The binder covers a largely helical surface of a helix-turn-helix transcriptional regulator from Morganella, including the loops that adjoin those helices. The target sequence may represent just one domain of the protein.

Target: MTNKNIYISAQVGHRIRVIRKSLSISGKQLAQIVGISQQQISRYETGKTTIMVDTLVYISRALNVPVSELLPQHCDNLKTIS

The starting antibody Fv: VH: QVQLQESGPGLVKPSETLSLTCTVSGGSISSGHYLWGWIRQPPGKGLEWIGSIFHTGNARYNPSLKSRVTISVDTSKNQFSLKMNSMTAADTAVYYCARADFYGSSGRGGYVIFMFAYWGQGTLVTVSS VL: QSALTQPPSVSGAPGQRVAISCTGSSASSGVYDEVHWYQQLPRTAPKLLIYGNSKRASGVPDRFSGSQSGTSASLVITGLQPEDEADYFCQSTDILTNVNVFGTGTKVTVL

Co-folded model of the target and the binder:
Amino acid sequence: MTNKNIYISAQVGHRIRVIRKSLSISGKQLAQIVGISQQQISRYETGKTTIMVDTLVYISRALNVPVSELLPQHCDNLKTIS
Amino acid sequence: QVQLQESGPGLVKPSETLSLTCTVSGGSISSGHYLWGWIRQPPGKGLEWIGSIFHTGNARYNPSLKSRVTISVDTSKNQFSLKMNSMTAADTAVYYCARADFYGSSGRGGYVIFMFAYWGQGTLVTVSS
Amino acid sequence: QSALTQPPSVSGAPGQRVAISCTGSSASSGVYDEVHWYQQLPRTAPKLLIYGNSKRASGVPDRFSGSQSGTSASLVITGLQPEDEADYFCQSTDILTNVNVFGTGTKVTVL
Repeated sequence: MTNKNIYISAQVGHRIRVIRKSLSISGKQLAQIVGISQQQISRYETGKTTIMVDTLVYISRALNVPVSELLPQHCDNLKTIS
Repeated sequence: QVQLQESGPGLVKPSETLSLTCTVSGGSISSGHYLWGWIRQPPGKGLEWIGSIFHTGNARYNPSLKSRVTISVDTSKNQFSLKMNSMTAADTAVYYCARADFYGSSGRGGYVIFMFAYWGQGTLVTVSS
Repeated sequence: QSALTQPPSVSGAPGQRVAISCTGSSASSGVYDEVHWYQQLPRTAPKLLIYGNSKRASGVPDRFSGSQSGTSASLVITGLQPEDEADYFCQSTDILTNVNVFGTGTKVTVL
């Protein structure tokens, strides 16, 4: 059970980092937008800490993507929803 | 202070493609974290969000329009644009461009909202044969 | 179709209080974030009035106030003045999809 939680957090964090970089948004800039430290963004992106649901929603808004794009396991049709 | 101005044709024939441009002045389209949006209003009716884009090119669209809408950015010209295919009489409206600003809680993470703080004057687009 | 419903019109005499509701609809599966309000004077572009349910935009008089409870938000105008005669729109965002939705609009008439 604990291994799945670590794996899920790592997948979510990786998705955040990939999308952020594709938008040319630095970790510092994302941290400023969301109102948390750059160190905390790094912990989220490396999966070292879990992300509260509200925070995940605000990260998705800061990146202008649906929340489903940040979650593991989504169908291809969901990634085209705007 | 930032100012937005729509430009493009006021008349489009049915089935043709609408192309509008919003020129931004008094600020750089790429200098902050803003969403650049298109909103329309049929005469005597309400507002409908068409879509919004970051200056880096990530766009979101109204699902009811997504199949025929493209929003793009040209940072070198300080402009963003709307392209809407297959126009019909139902698409006759005033088209606005707008900048959405964000607000977030300082010192406490996890709160980000965007609201349309600056608007262009609007341009009427009529679809008529 | 809009997922945010407003009354088509409200009216009041100068100095009176009017309230405009903005109510979520079941037509959308989304949960809406905080509500923003826009004023649109005749033949002009909309102007941001209230954001984040209750925060006044710069230069907006304190006779305009906003609140939110459950799936409903409210814009209140006290001390109604002739220049307040306009169309008013609420707006929110689906928190899962980041799709923006405007309300159906309310015409305020000053008698």

Binder residues carry H: for the heavy chain or L: for the light chain, and target residues have no prefix. Numbering runs sequentially along each chain, not by an antibody scheme. All structures and outcomes here are computed, so statements about binding are predictions rather than measurements. Each trial is compared with the reference, the best design so far.

## Trial 1: CDR-H3

H:Val112 packs against Ile33, Val34, Tyr58 and Arg61, and its backbone hydrogen-bonds to Arg61. What does H:Val112Ile do?

The modelled interaction gets weaker, and the binder cannot be placed with confidence. Valine may already fill this site, leaving no room for another carbon.

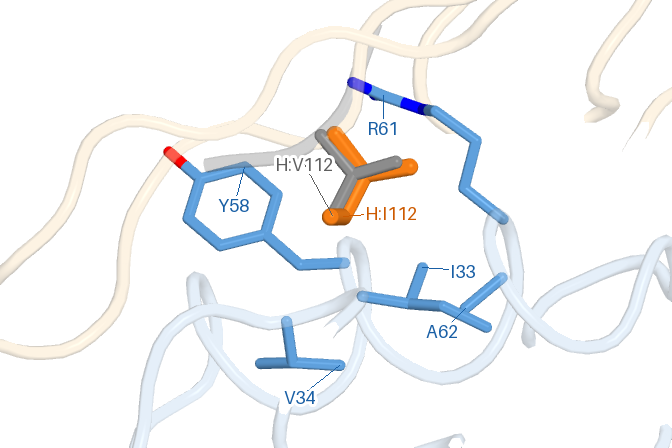
H:Val112Ile near Ile33, Val34, Tyr58 and Arg61, with the old side chain gray, the new one orange and target residues blue. Throughout, dashed lines are the polar contacts of just the one model drawn; the text goes by what most predictions agree on, which may be fewer bonds.

## Trial 2: CDR-H2

H:Ser52 only grazes Asn64. How does H:Ser52Asp fare?

It is predicted to be deleterious, and no reliable pose emerges. A carboxylate may be hard to accommodate where a small, neutral side chain sits.

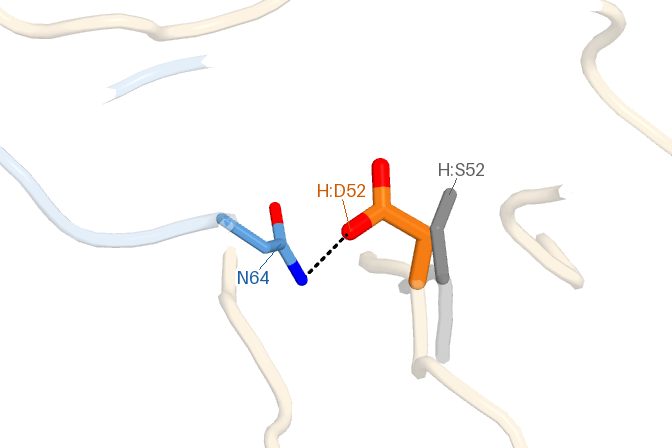
H:Ser52Asp beside Asn64.

## Trial 3: CDR-H3 and CDR-L3

H:Gly104 has no steady target contact, while L:Leu96 packs on Val67 and shares a backbone hydrogen bond with it. What follows from H:Gly104Arg with L:Leu96Phe?

The pair is predicted to be beneficial and becomes the reference. H:Arg104 hydrogen-bonds to the backbone of Gln32 and Ile33 and packs on Gly35, while L:Phe96 keeps the backbone bond. Elsewhere, H:Arg60 gains a salt bridge with Glu69. Arginine's reach to backbone carbonyls plausibly helps, though neither mutation is tested alone.

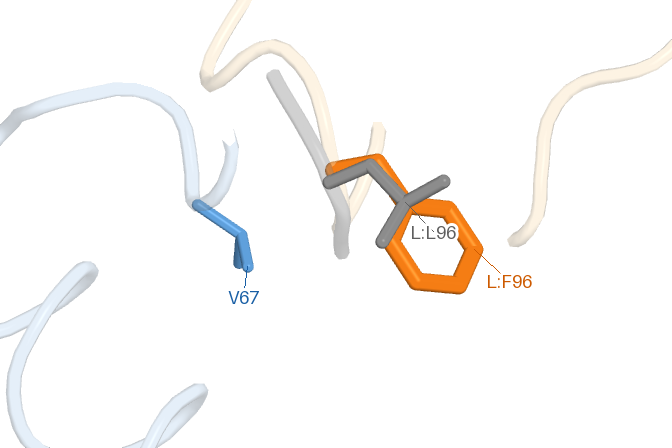
L:Leu96Phe beside Val67.

## Trial 4: CDR-H3 and CDR-L3

H:Gly109 and L:Phe96 make backbone hydrogen bonds with Gly35 and Val67, respectively. What happens with H:Gly109Asp and L:Phe96Arg?

The design is less likely to bind, by the model. Both bonds disappear: the aspartate merely brushes the target, and the arginine finds no steady partner. Charged side chains may suit these largely nonpolar surroundings poorly.

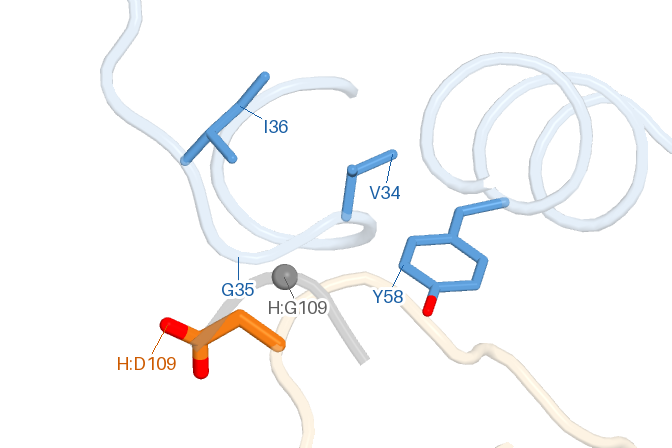
H:Gly109Asp near Val34, Gly35, Ile36 and Tyr58.

## Trial 5: CDR-H3 and CDR-L3

H:Arg108 skims Gly35. L:Asn98 hydrogen-bonds to Arg61 and the backbone of Val65, and also packs on Val65. What is the effect of H:Arg108Asn with L:Asn98Gln?

The modelled interaction weakens. H:Asn108 remains peripheral, while L:Gln98 packs on Arg61 without either hydrogen bond. Glutamine's extra methylene may carry the amide past its partners.

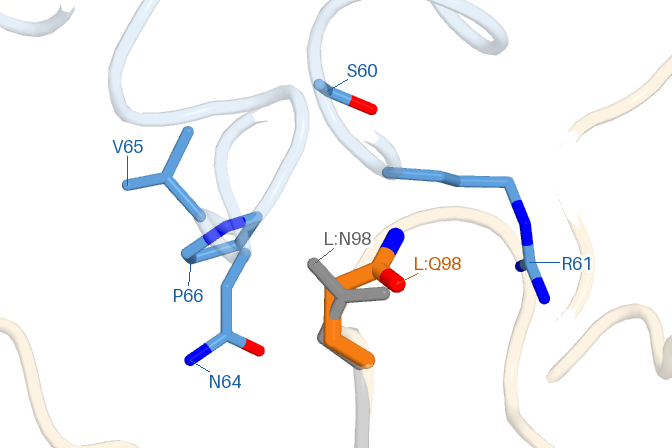
L:Asn98Gln near Arg61, Asn64 and Val65.

## Trial 6: CDR-H1 and CDR-L1

H:Leu35 packs on Asn64, and L:Asp33 forms a salt bridge with Arg61. How do H:Leu35Asp and L:Asp33Glu affect binding?

By the model, binding becomes far less likely. With no dependable pose, contacts cannot explain why. Burying a charge in place of leucine could be costly, as could lengthening the salt-bridge partner.

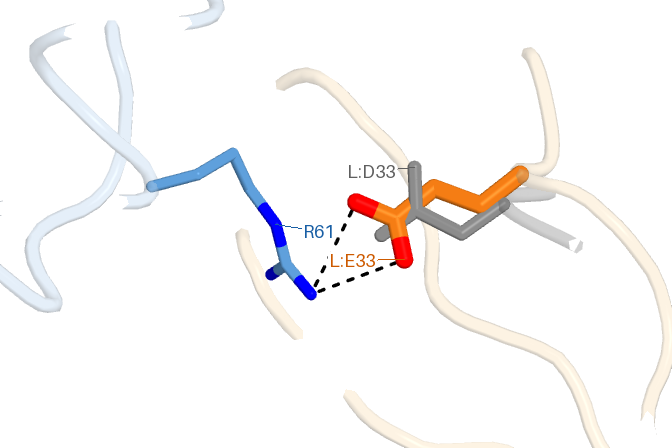
L:Asp33Glu beside Arg61.

## Trial 7: CDR-H3 and CDR-L3

H:Gly110 lightly touches Val34 and Tyr58, and L:Ile95 packs on Val57. What comes of H:Gly110Leu with L:Ile95Leu?

The pair is predicted to be neutral, so the reference stays. H:Leu110 packs on Gly35, and L:Leu95 retains the Val57 contact. Both sites seem to tolerate leucine, although opposing effects could cancel.

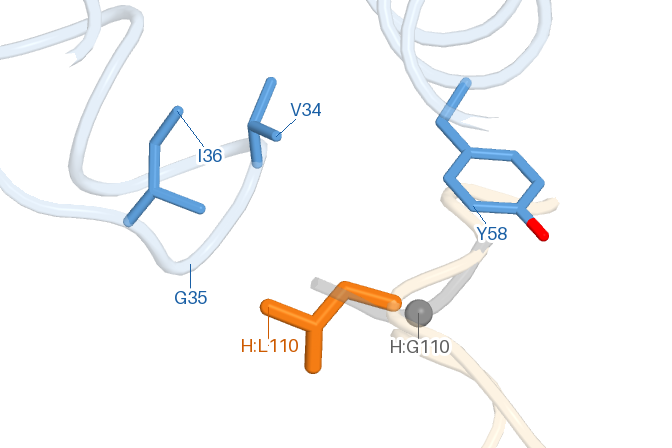
H:Gly110Leu near Val34, Gly35, Ile36 and Tyr58.

## Trial 8: CDR-H2 and CDR-H3

H:Arg60 packs on Asn64 and Pro66 and pairs with Glu69, while H:Phe102 rests against Ile33. What do H:Arg60Ile and H:Phe102Gln do?

Together they are predicted to be deleterious. H:Ile60 preserves the packing but cannot form the salt bridge, and H:Gln102 scarcely reaches Ile33. Losing the charge, the aromatic cover on Ile33, or both could account for this.

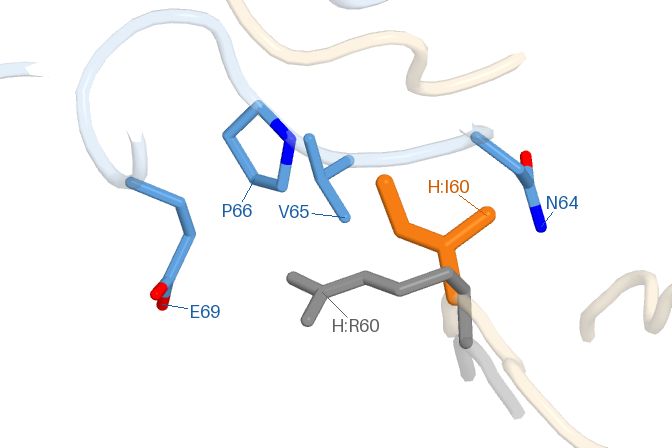
H:Arg60Ile near Asn64, Pro66 and Glu69.

## Trial 9: CDR-H3 and CDR-L3

H:Ser105 has no consistent target contact, and L:Ile95 packs on Val57. How does the design respond to H:Ser105Arg with L:Ile95Ala?

The modelled interaction gets stronger, and both mutations are carried forward. H:Arg105 just reaches Tyr58, while L:Ala95 brushes Val57, Ser60, Arg61 and Val67. These light contacts explain little. However, H:Tyr111 now packs on Arg61 and L:Asn98 on Asn64, so the smaller alanine may let neighbors settle closer.

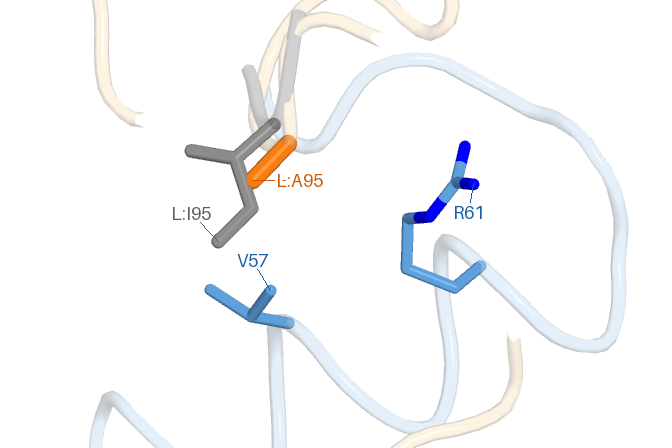
L:Ile95Ala near Val57 and Arg61.

## Trial 10: CDR-H2 and CDR-L3

H:Arg60 still contacts Asn64, Pro66 and Glu69. L:Phe96 now packs on Val57 and Val67, alongside its backbone bond. What happens with H:Arg60Asn and L:Phe96Thr?

The model makes this design less likely to bind. The salt bridge and backbone bond vanish, and both new residues make only glancing contact. They are probably too short to cover the same surface.

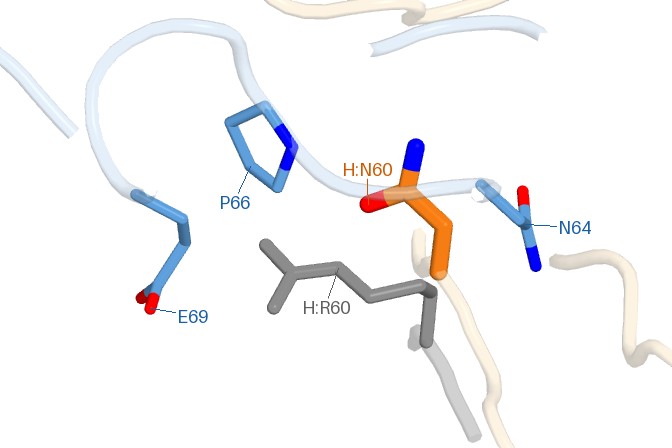
H:Arg60Asn near Asn64, Pro66 and Glu69.

## Trial 11: CDR-H3 and CDR-L3

In this reference, H:Gly110 shares a backbone hydrogen bond with Val34, and L:Asp94 grazes Arg61. What results from H:Gly110Tyr with L:Asp94Trp?

The modelled interaction is weaker. H:Tyr110 packs on Ile36 but loses the backbone bond, and L:Trp94 still only grazes Arg61. Neighboring H:Tyr111 loses its packing on Val57 and Arg61. The rings may shift the loops, and removing a negative charge near Arg61 may also matter.

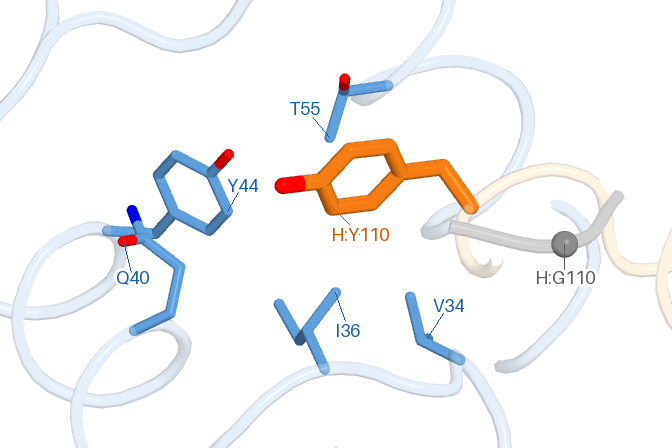
H:Gly110Tyr near Val34, Ile36, Gln40, Tyr44 and Thr55.

## Trial 12: CDR-H3 and CDR-L3

H:Tyr111 packs on Val57, Tyr58 and Arg61, while L:Phe96 packs on Val57 and Val67 and bonds to the Val67 backbone. How do H:Tyr111Ile and L:Phe96Tyr fare?

The prediction is that they are deleterious. H:Ile111 retains only Tyr58, and L:Tyr96 only its packing on Val67. The added hydroxyl may displace the ring from a nonpolar site, though the mutations' effects cannot be separated.

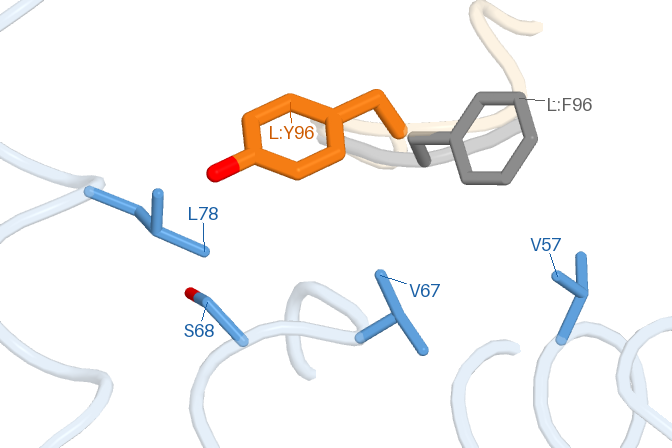
L:Phe96Tyr near Val57, Val67, Ser68 and Leu78.

## Trial 13: CDR-H3 and CDR-L3

H:Tyr111 lies against Val57, Tyr58 and Arg61, and L:Ala95 touches the target only lightly. What is the effect of H:Tyr111Asn with L:Ala95Phe?

Binding is less likely, by the model. H:Asn111 keeps only Tyr58. L:Phe95 packs on all three of the tyrosine's former partners and hydrogen-bonds to Arg61 through its backbone, but L:Thr93 loses Arg61 and L:Asn98 loses Asn64. The new ring may gain its contacts at its neighbors' expense.

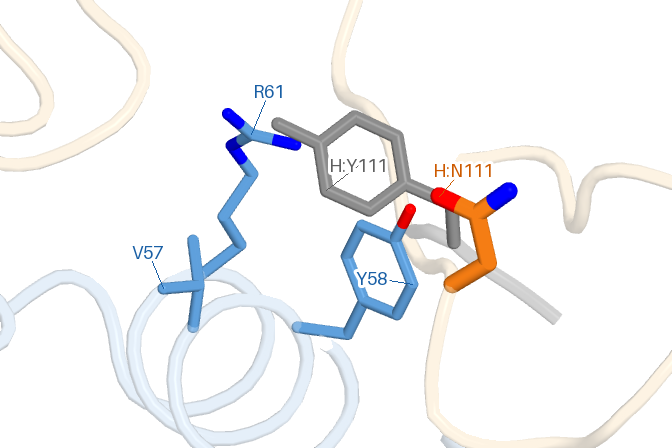
H:Tyr111Asn near Val57, Tyr58 and Arg61.

## Trial 14: CDR-H1 and CDR-H2

H:Leu35 packs on Asn64, as does H:Arg60, which also meets Pro66 and Glu69. What follows from H:Leu35Ile with H:Arg60Tyr?

The modelled interaction gets weaker. H:Ile35 maintains its contact, but H:Tyr60 holds only Pro66, and H:Phe54 loses Leu63 and Asn64. A rigid, neutral ring may be a poor substitute for arginine's flexible, charged side chain.

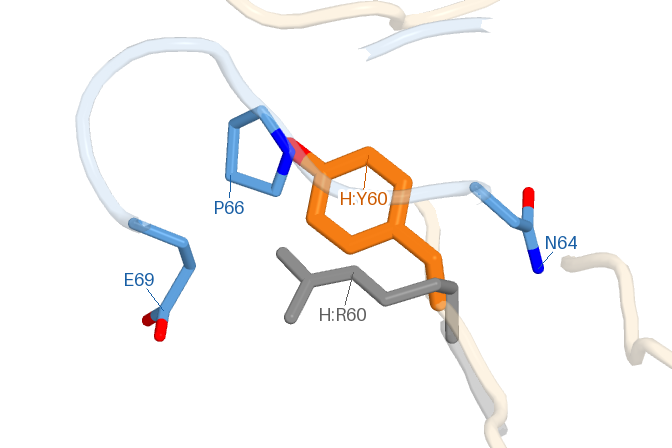
H:Arg60Tyr near Asn64, Pro66 and Glu69.

## Trial 15: CDR-H3

H:Tyr111 packs across Val57, Tyr58 and Arg61. What does H:Tyr111Gly do on its own?

The design is more likely to bind, by the model, and becomes the reference. H:Gly111 makes a backbone hydrogen bond with Val34, while H:Thr56 and H:Asn58 gain bonds to the backbone of Leu23 and Leu63. Glycine may allow a loop shape that tyrosine, isoleucine and asparagine disfavor. The gain comes despite the loss of the salt bridge between H:Arg60 and Glu69, so that bridge appears dispensable.

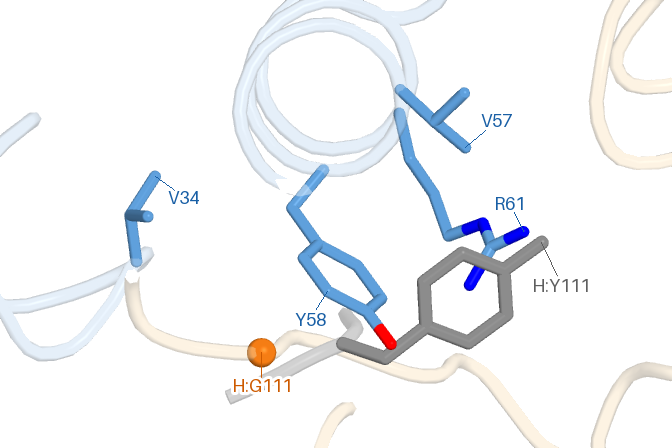
H:Tyr111Gly near Val34, Val57, Tyr58 and Arg61.

## Trial 16: CDR-H2 and CDR-H3

H:Ala59 brushes Asn64, and H:Arg108 now packs on Met52. What comes of H:Ala59Gly with H:Arg108Lys?

The pair is predicted to be beneficial and is kept. H:Gly59 still only brushes Asn64, and H:Lys108 has no steady contact, so the mutated residues offer no direct explanation. Elsewhere, the H:Ser52 backbone bonds to Asn64, H:Val112 packs on Ala62 and L:Thr93 on Arg61, while some other contacts with Asn64 and Arg61 lapse. The loops may be settling differently.

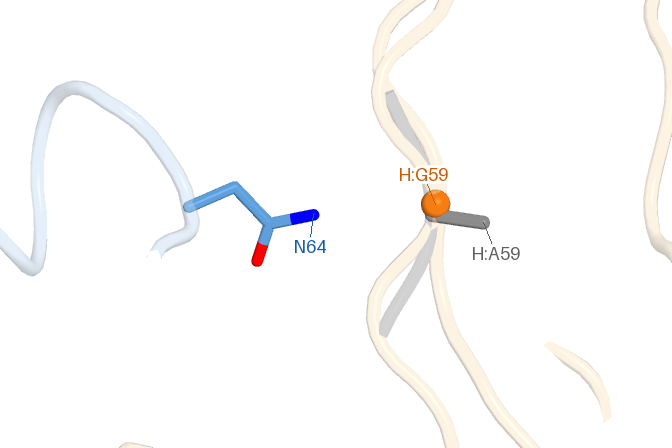
H:Ala59Gly beside Asn64.

## Trial 17: CDR-H1 and CDR-H2

H:His33 packs on Ile33 and hydrogen-bonds to the Ala62 backbone. H:Asn58 packs on Leu23 and hydrogen-bonds with the Leu63 backbone and, through its own backbone, with Asn64. What happens with H:His33Gly and H:Asn58Ile?

The modelled interaction gets much weaker, and the binder adopts a different pose. H:Gly33 makes a backbone bond with Ser22, and H:Ile58 packs on Ile19 and Glu69. Neither can make side-chain hydrogen bonds, suggesting that one or both original residues help fix the binder's orientation.

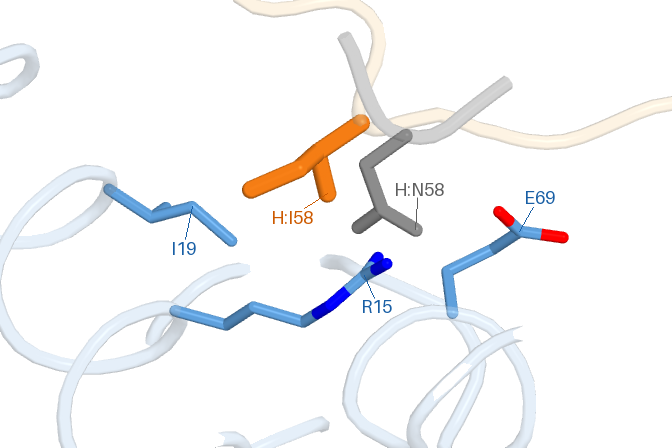
H:Asn58Ile near Arg15, Ile19 and Glu69, with the old binder laid onto the new pose.

## What the predictions favor

The best design comes from trial 16. It has a confidently modelled interface and is far more likely to bind than the starting Fv, by the model. It carries H:Ala59Gly, H:Gly104Arg, H:Ser105Arg, H:Arg108Lys, H:Tyr111Gly, L:Ile95Ala and L:Leu96Phe.

Final design: VH: QVQLQESGPGLVKPSETLSLTCTVSGGSISSGHYLWGWIRQPPGKGLEWIGSIFHTGNGRYNPSLKSRVTISVDTSKNQFSLKMNSMTAADTAVYYCARADFYRRSGKGGGVIFMFAYWGQGTLVTVSS VL: QSALTQPPSVSGAPGQRVAISCTGSSASSGVYDEVHWYQQLPRTAPKLLIYGNSKRASGVPDRFSGSQSGTSASLVITGLQPEDEADYFCQSTDAFTNVNVFGTGTKVTVL

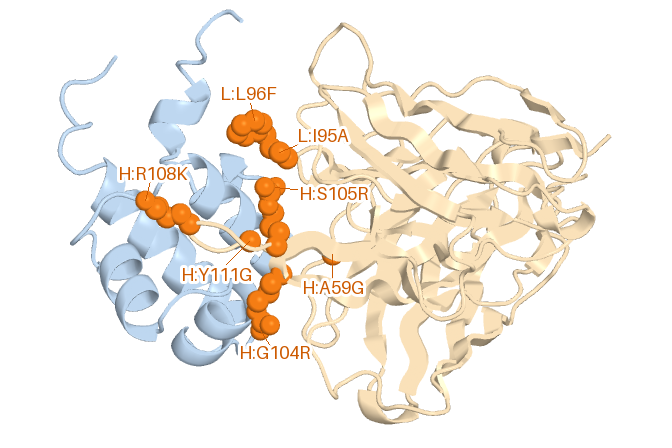
The whole final complex, with the target pale blue, the binder pale orange and side chains that differ from the start as orange spheres.

The predictions favor nonpolar packing bordered by hydrogen bonds to the target's backbone. H:Phe102 and the compact H:Val112 cover Ile33, with the valine also meeting Tyr58 and Ala62. H:Phe54 spans Leu23 and Ala62 to Asn64, H:Leu35 rests on Asn64, and L:Phe96 covers Val57 and Val67. Arg61 is met by the short acid L:Asp33 and by packing from H:Phe114 and L:Thr93.

Polar side chains at H:His33, H:Thr56 and H:Asn58 bond to the backbone of Ala62, Leu23 and Leu63. Long arginines suit the edges: H:Arg104 bonds to the Gln32 backbone, H:Arg105 bonds to Tyr58, and H:Arg60 packs on Pro66. Small residues are favored at H:Gly111, whose backbone pairs with Val34, and possibly at L:Ala95.

The predictions argue against isoleucine at H:112 and aspartate at H:52. Less certainly, since these mutations come in pairs, they disfavor acids at H:35 and H:109, polar or charged replacements for L:Phe96, longer side chains at L:33 and L:98, large rings at H:110, L:94 and L:95, and replacing H:His33, H:Asn58 or H:Arg60.